# A helical minibinder against a ChrR-like cupin

The starting design was a 91-residue helical minibinder, modelled against a ChrR-like cupin domain-containing protein from Bacillales. The structures and effects on binding described here were computed, so they are plausible estimates and not measurements.

Target sequence: METENKHKLIKWEEMNWEPGIYENTEMSYLYEDEQGRLCFLVKLHPGSFIPMHDHPRREFAYLIKGDLILNENEVMKEGDFLTAGLAESHDVRTENGALLYVFIDYHVIRQRIVEIETTS

Starting binder sequence: SRREEEERRAEESFRRRLLEFYPGYREALKEIAREYRRRFGPGPISYEAFEALMHKVLAERGLLRLFYDLSTSPAGKEVVLEVLEEFEAEQ

Computed backbone of the complex, before any changes:
């Protein structure tokens, strides 16, 4: 019982927004831990375009607001869920803007790296 | 075409912002390349093996955001390969 309750509540009005790597995007990083879990929000302003990209680990995305066009012809609407992993590439466009929640578990890969070190 | 122009602009912006957001990223990649050489000796560095080490090292340094940016796009992979070529030229 000697642990403090360390839950984290991040209020919407207190979120920190940083410029994203892609033009017209902003990121708010919500959580990252040493086990390789990462959560963030992406705000895509109207006219945003994220070029074709892949997903080295499985990504889980929930569209909070707006809409996205994937690969020119697949519409993701407010409330929709998207998951993509390795070789499941897409580009992303929005005309009216969008707000997206993203979770990725990169997994701890210490065992894999140790094996590489040991066998060479 | 218009699509090709959009992709070129996005790649240029990506490269500029990568340096802006992670000003030491090239040196971090070269440090990882030196670690790779210590572990595996001389010879060509395969992208797959390097990516695994890059993942481990960046995760340990709290730089999963950098790993995400580098590993999800063709532009990010090109940047890694360019740094590896530069590293090998300096050896």
């Amino acid at each position: 019982m000697e642990t403090e309750n360390k839950h984290k509540l991040i209020k919407w009005e207190e979120m920190n927004w940083e410029p994203g790597i892609y033009e017209n995007t902003e990121m708010s990083y919500l959580y990252e831990d040493e086990q390789g879990r990462l959560c963030f929000l992406v705000k895509l302003h109207p006219g945003s375009f994220i070029p074709m990209h892949d997903h080295p680990r499985r990504e889980f995305a929930y569209l909070i607001k707006g809409d996205l066009i994937l690969n020119e012809n697949e519409v993701m609407k407010e409330g929709d869920f998207l998951t993509a992993g390795l070789a499941e590439s897409h580009d992303v466009r929005t005309e009216n803007g969008a707000l997206l929640y993203v979770f990725i578990d990169y997994h701890v890969i210490r065992q894999r790296i140790v094996e590489i070190e040991t066998t060479s | 075409s218009r699509r090709e122009e959009e992709e070129r602009r996005a790649e240029e912006s990506f490269r500029r912002r990568l340096l802006e957001f992670y000003p030491g990223y090239r040196e971090a990649l070269k440090e990882i390349a030196r670690e790779y050489r210590r572990r595996f000796g001389p010879g060509p560095i395969s992208y797959e093996a390097f990516e695994a080490l890059m993942h481990k090292v960046l995760a340990e340094r709290g730089l999963l955001r950098l790993f995400y940016d580098l590993s999800t796009s063709p532009a990010g992979k090109e940047v890694v390969l360019e740094v590896l070529e530069e590293f090998e030229a300096e050896q």

The binder sat mainly on its first and fourth helices. Early in helix 1, Arg3 and Glu6 formed salt bridges, and Glu7 lay against target Phe49, near target Asp91. Further along, binder Phe14, Arg17, Leu18 and Phe21 gathered around Ile21 in a target loop. On helix 4, Leu64 and Phe67 met target Tyr106, Tyr68 reached the target's strands, and Thr72 made a backbone hydrogen bond with target Asp54. Helices 2 and 3 touched the target's C-terminal region.

Each round was compared with the reference, the best design up to that point.

## 1. G62N

G62N left the ranking essentially unchanged. Glycine in this binder loop only grazed target Glu32, and asparagine did the same, its amide finding no partner on the target. The starting design remained the reference.

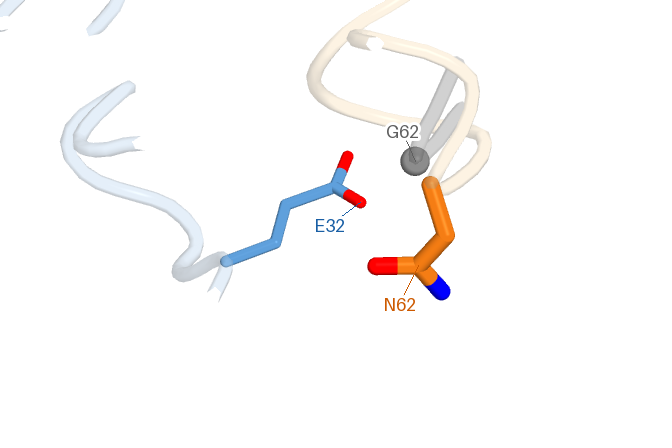
G62N beside target Glu32, with the old side chain in gray, the new one in orange and target residues in blue. Throughout, dashed lines are the polar contacts of just the one model drawn; the description keeps to bonds found in a majority of the models.

## 2. R17K, L18P and R39H

Together, R17K, L18P and R39H gave a far poorer predicted binder and were dropped. Binder Arg17 had hydrogen-bonded to the backbone of target Gly20, Leu18 had touched target Ile21, and Arg39 had paired with target Glu117. The variant could not be placed reliably. Proline may have disrupted helix 1, but its effect was not isolated.

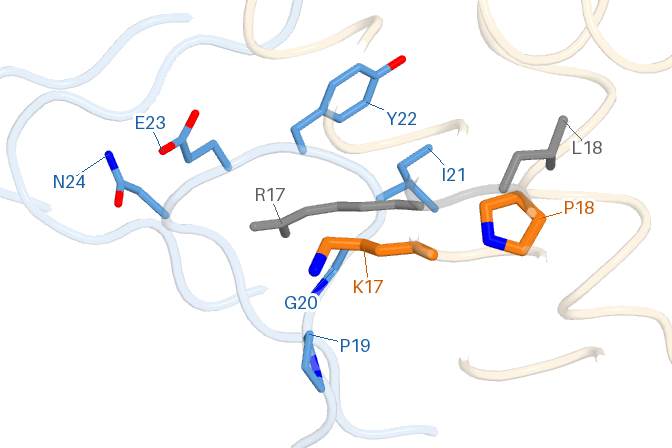
R17K and L18P beside the target segment from Pro19 to Asn24.

## 3. K56W

With K56W, the design ranked about level with the reference, which was retained. Lysine on helix 3 had rested against target Ile113, whereas tryptophan lay against target Arg110, apparently an even trade.

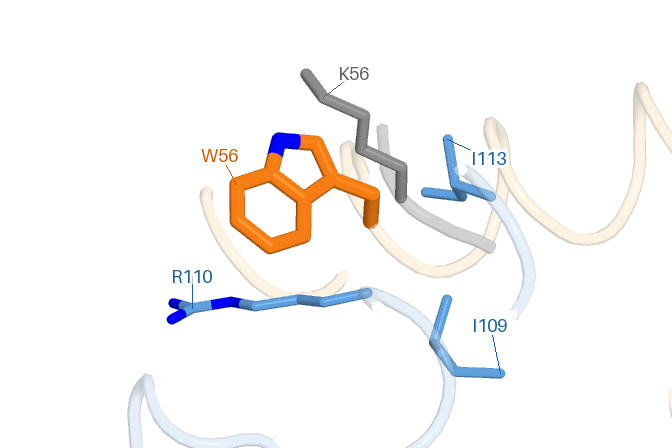
K56W with target Ile109, Arg110 and Ile113.

## 4. F40W, L64F and S73F

F40W, L64F and S73F made little difference to the modelled interaction and were not kept. Binder Trp40 had less contact with target Ile116 than phenylalanine had, while Phe64 kept leucine's neighbours. In a binder loop, Phe73 settled against target Tyr22 and His53, which serine had scarcely reached. Gains and losses may have cancelled.

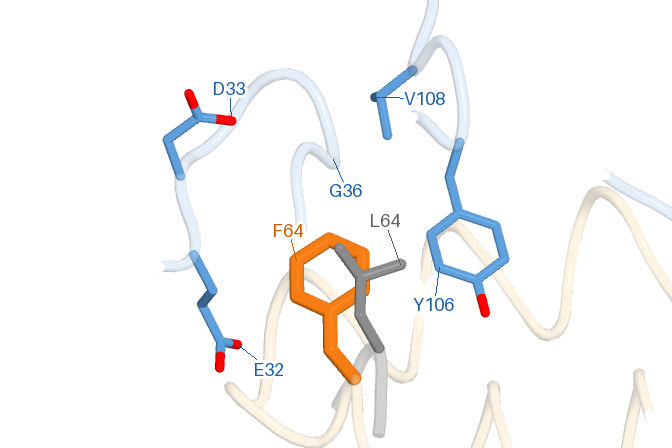
L64F among target Glu32, Gly36 and Tyr106.

## 5. S13T

S13T produced a better predicted binder and became the reference. Serine on helix 1 had only brushed target Ile21 and Glu23. Threonine lay against target Tyr22 and Glu23 and hydrogen-bonded to the latter, while binder Ala10 also gained contact with Tyr22. The added methyl group probably improved the fit to this loop while preserving a hydroxyl.

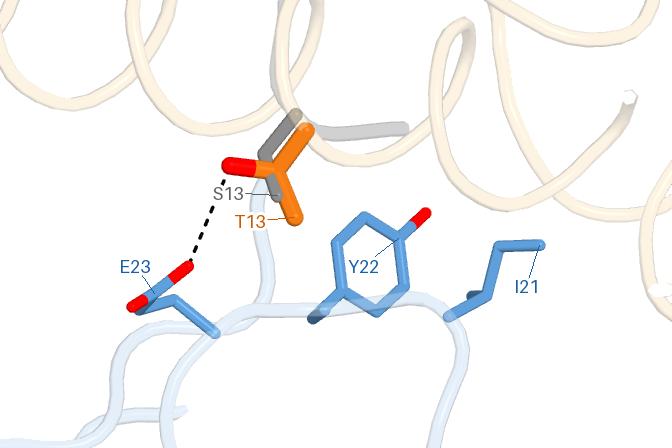
S13T with target Ile21, Tyr22 and Glu23.

## 6. F14W, R17F and L18Q

The combination of F14W, R17F and L18Q ranked far lower and was discarded. All three original residues had touched target Ile21, and Arg17 had bonded to the backbone of target Gly20 and Tyr22. No dependable arrangement emerged for the variant. Extra bulk, lost hydrogen-bond donors and a polar replacement for leucine could each have contributed.

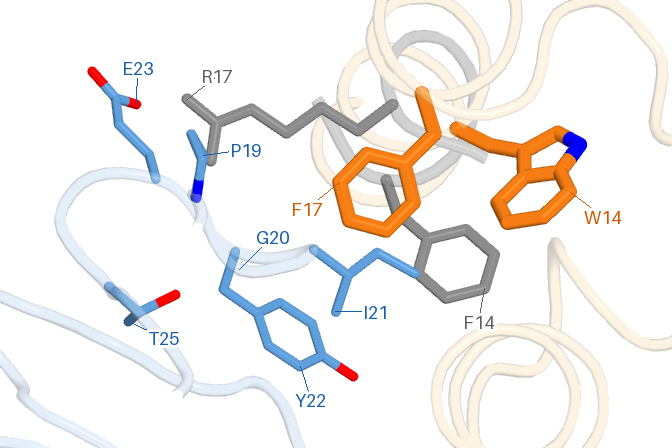
R17F and F14W beside target Pro19 through Glu23 and Thr25.

## 7. S71M

Predicted binding was much the same after S71M, so serine stayed. Methionine on helix 4 made fuller contact with target Pro56, and binder Ser73 gained a hydrogen bond to target Tyr22. However, the bonds from binder Tyr68 and Thr72 to target Glu59 and Asp54 disappeared, perhaps offsetting those gains.

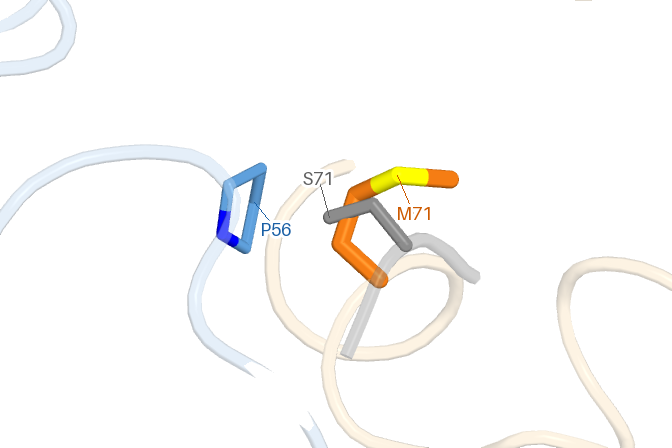
S71M beside target Pro56.

## 8. K56R

K56R ranked alongside the reference and was not adopted. Lysine had no consistent target partner in this reference, whereas arginine formed a salt bridge with target Glu117. An ion pair near the end of the target chain may have offered little advantage over contact with water.

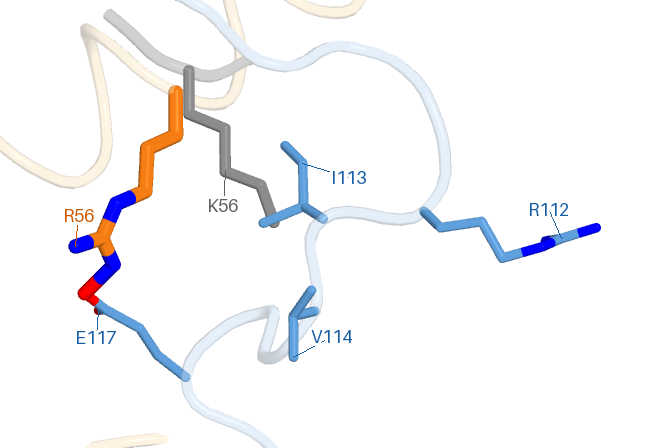
K56R with target Arg112, Ile113, Val114 and Glu117.

## 9. Y68F

The modelled interaction held steady with Y68F, and the reference stood. Removing the hydroxyl cost the hydrogen bond to target Glu59, but the ring stayed against target Phe40 and Ile104 and also met Tyr106. The bond therefore seemed dispensable.

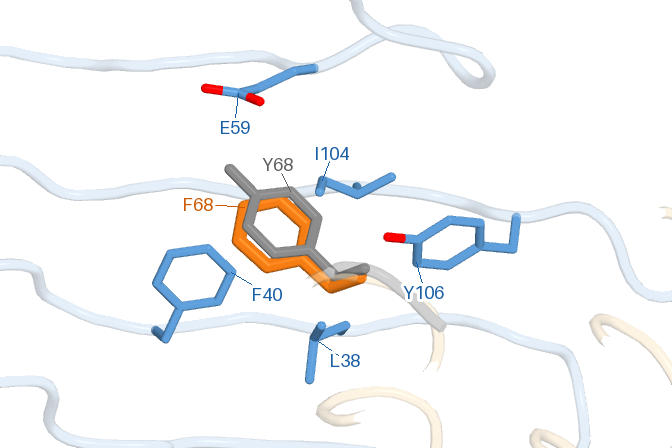
Y68F among target Leu38, Phe40, Glu59, Ile104 and Tyr106.

## 10. R65L, S71R and T72K

A far poorer predicted binder resulted from R65L, S71R and T72K, and none was kept. On helix 4, Arg65 had formed salt bridges with target Glu18 and Glu32, while Ser71 and Thr72 had sat by target Pro56 and Asp54. The variant's position was uncertain. Lost charge pairing or crowding by two long side chains could have been responsible.

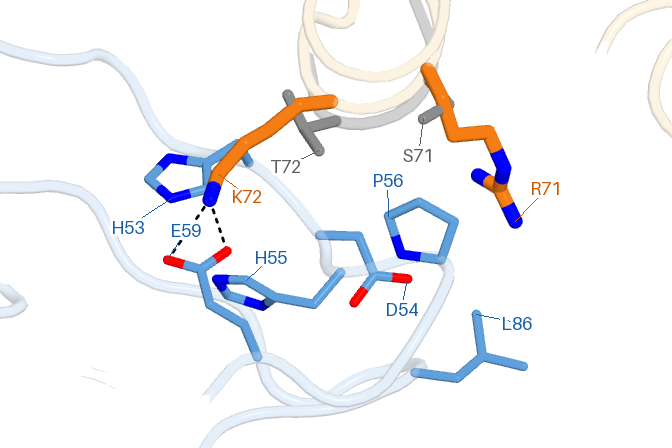
T72K and S71R near target His53 through Pro56, Glu59 and Leu86.

## 11. E60N, L64Y and T72Q

E60N, L64Y and T72Q sent the design far down the ranking, leaving the reference in place. Binder Glu60 had lacked a regular partner, Leu64 had nestled among target Glu32, Gly36, Leu38 and Tyr106, and Thr72 had bonded to the target backbone. Larger residues may have fitted poorly at the latter two positions, but without a trustworthy complex the cause stayed unresolved.

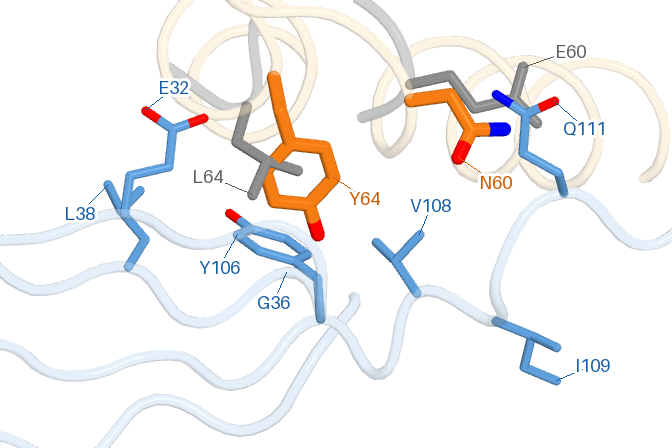
L64Y and E60N, laid onto the earlier design's pose, near target Glu32, Leu38, Tyr106 and Val108.

## 12. Y68A

Y68A was about as good a predicted binder as the reference, which it did not replace. Alanine gave up tyrosine's contacts with target Phe40, Ile104 and Glu59 and touched target Tyr106. Elsewhere, binder Glu51 switched its salt bridge from target Arg57 to Arg112, and binder Ala49 and Ala52 gained contacts. Either the ring contributed little or these shifts compensated.

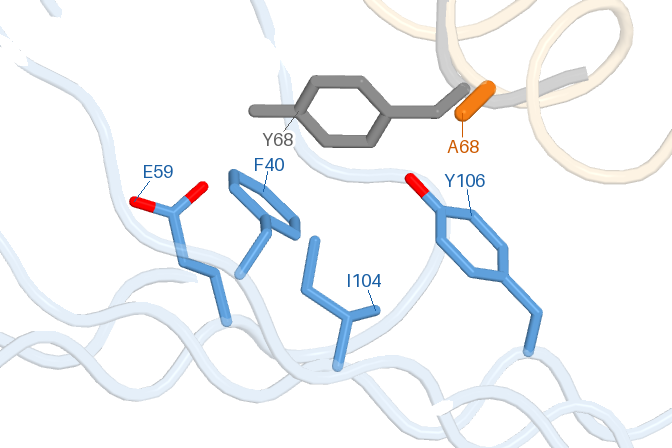
Y68A with target Phe40, Glu59, Ile104 and Tyr106.

## 13. E7Y, H55A and F67Y

The modelled interaction became far stronger with E7Y, H55A and F67Y, which joined S13T in the reference. Binder Tyr7 kept glutamate's contact with target Phe49, extended over Pro51 and Met52, and hydrogen-bonded to target Asp91 and the Met52 backbone. Binder Ala55 lost histidine's contacts with target Arg57 and Tyr106, while Tyr67 met Tyr106 as phenylalanine had.

Replacing an acid near target Asp91 with an aromatic hydrogen-bond donor offered a plausible explanation, although none of the three substitutions was tested alone.

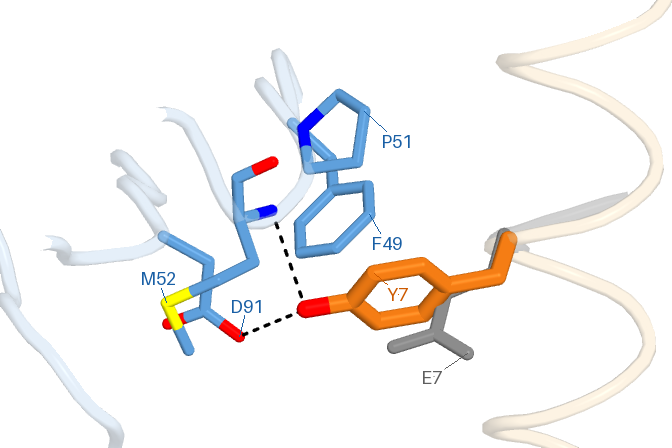
E7Y with target Phe49, Pro51, Met52 and Asp91.

## 14. R17Y

On its own, R17Y ranked far lower, so arginine was retained. Tyrosine touched target Gly20 and Ile21 but lacked arginine's hydrogen bonds to the Gly20 and Tyr22 backbone. Binder Phe14, Leu18 and Phe21 also lost contacts with that loop. Arginine's flexible reach and multiple donors probably held the loop against these hydrophobic neighbours.

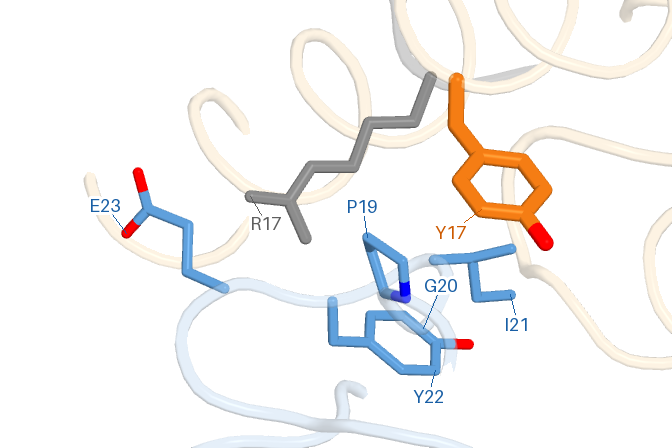
R17Y beside target Pro19 through Glu23.

## 15. T13K, R65I and Y68R

T13K, R65I and Y68R weakened the modelled interaction and were set aside. Binder Lys13 and Arg68 formed salt bridges with target Glu23 and Glu59, but the former lost contact with target Tyr22 and the latter with Leu38 and Ile104. Binder Ile65 reached target Leu38 while forfeiting the salt bridge to Glu18. The new ion pairs apparently did not repay the combined losses.

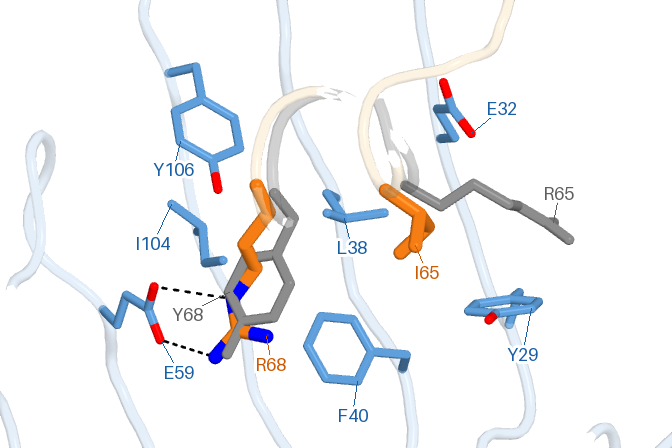
Y68R and R65I among target Tyr29, Leu38, Phe40, Glu59 and Ile104.

## 16. Y7F, R65E and Y68Q

The variant carrying Y7F, R65E and Y68Q was a far poorer predicted binder, and the reference stood. Its placement was too uncertain to assign contacts. Binder Phe7 lacked the hydroxyl for bonding to target Met52 and Asp91, Glu65 reversed a charge that had paired with target Glu18, and Gln68 replaced a ring on a hydrophobic patch. Their separate effects remained unknown.

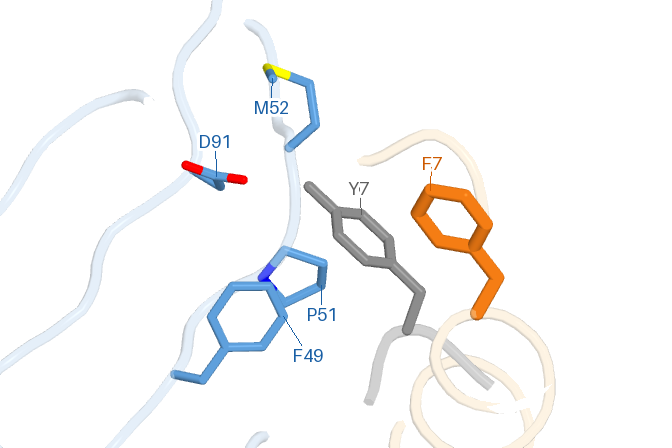
Y7F, laid onto the earlier design's pose, with target Phe49, Pro51, Met52 and Asp91.

## The resulting design and the target's preferences

The best design came from round 13. It carried E7Y, S13T, H55A and F67Y and ranked far higher than the start.

Final binder sequence: SRREEEYRRAEETFRRRLLEFYPGYREALKEIAREYRRRFGPGPISYEAFEALMAKVLAERGLLRLYYDLSTSPAGKEVVLEVLEEFEAEQ

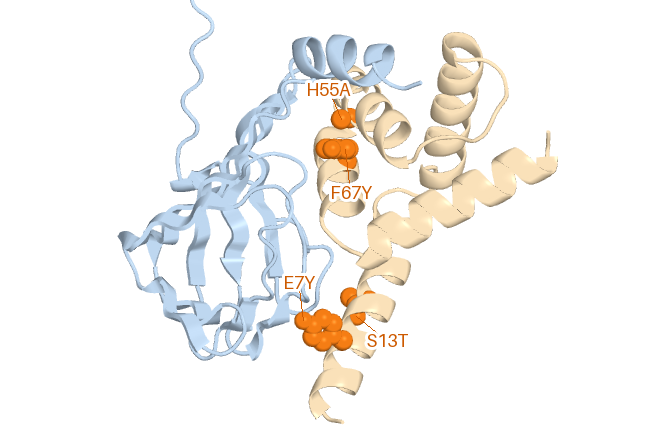
The whole final complex, with the target in pale blue, the binder in pale orange and side chains that differ from the start as orange spheres.

The predictions favored a close fit between binder helix 1 and the target loop from Pro19 to Glu23. Single substitutions supported arginine at binder position 17, bonding to the loop's backbone, and threonine at 13. Hydrophobic Phe14, Leu18 and Phe21 completed that face of the binder. Tyrosine at 7, reaching target Met52 and Asp91, was favored in combination with binder Ala55 and Tyr67.

On helix 4, the favored design kept Leu64 against target Tyr106, a positive Arg65 near target Glu18, and a compact Thr72 beside target Asp54, although these positions were varied only in combinations. Binder position 68 tolerated phenylalanine or alanine, and larger residues tried singly at 56, 62 and 71 brought no gain. The predictions argued most directly against replacing binder Arg17 and, more tentatively, against proline or a polar residue at 18, losing the positive charge at 65, and long side chains at 72.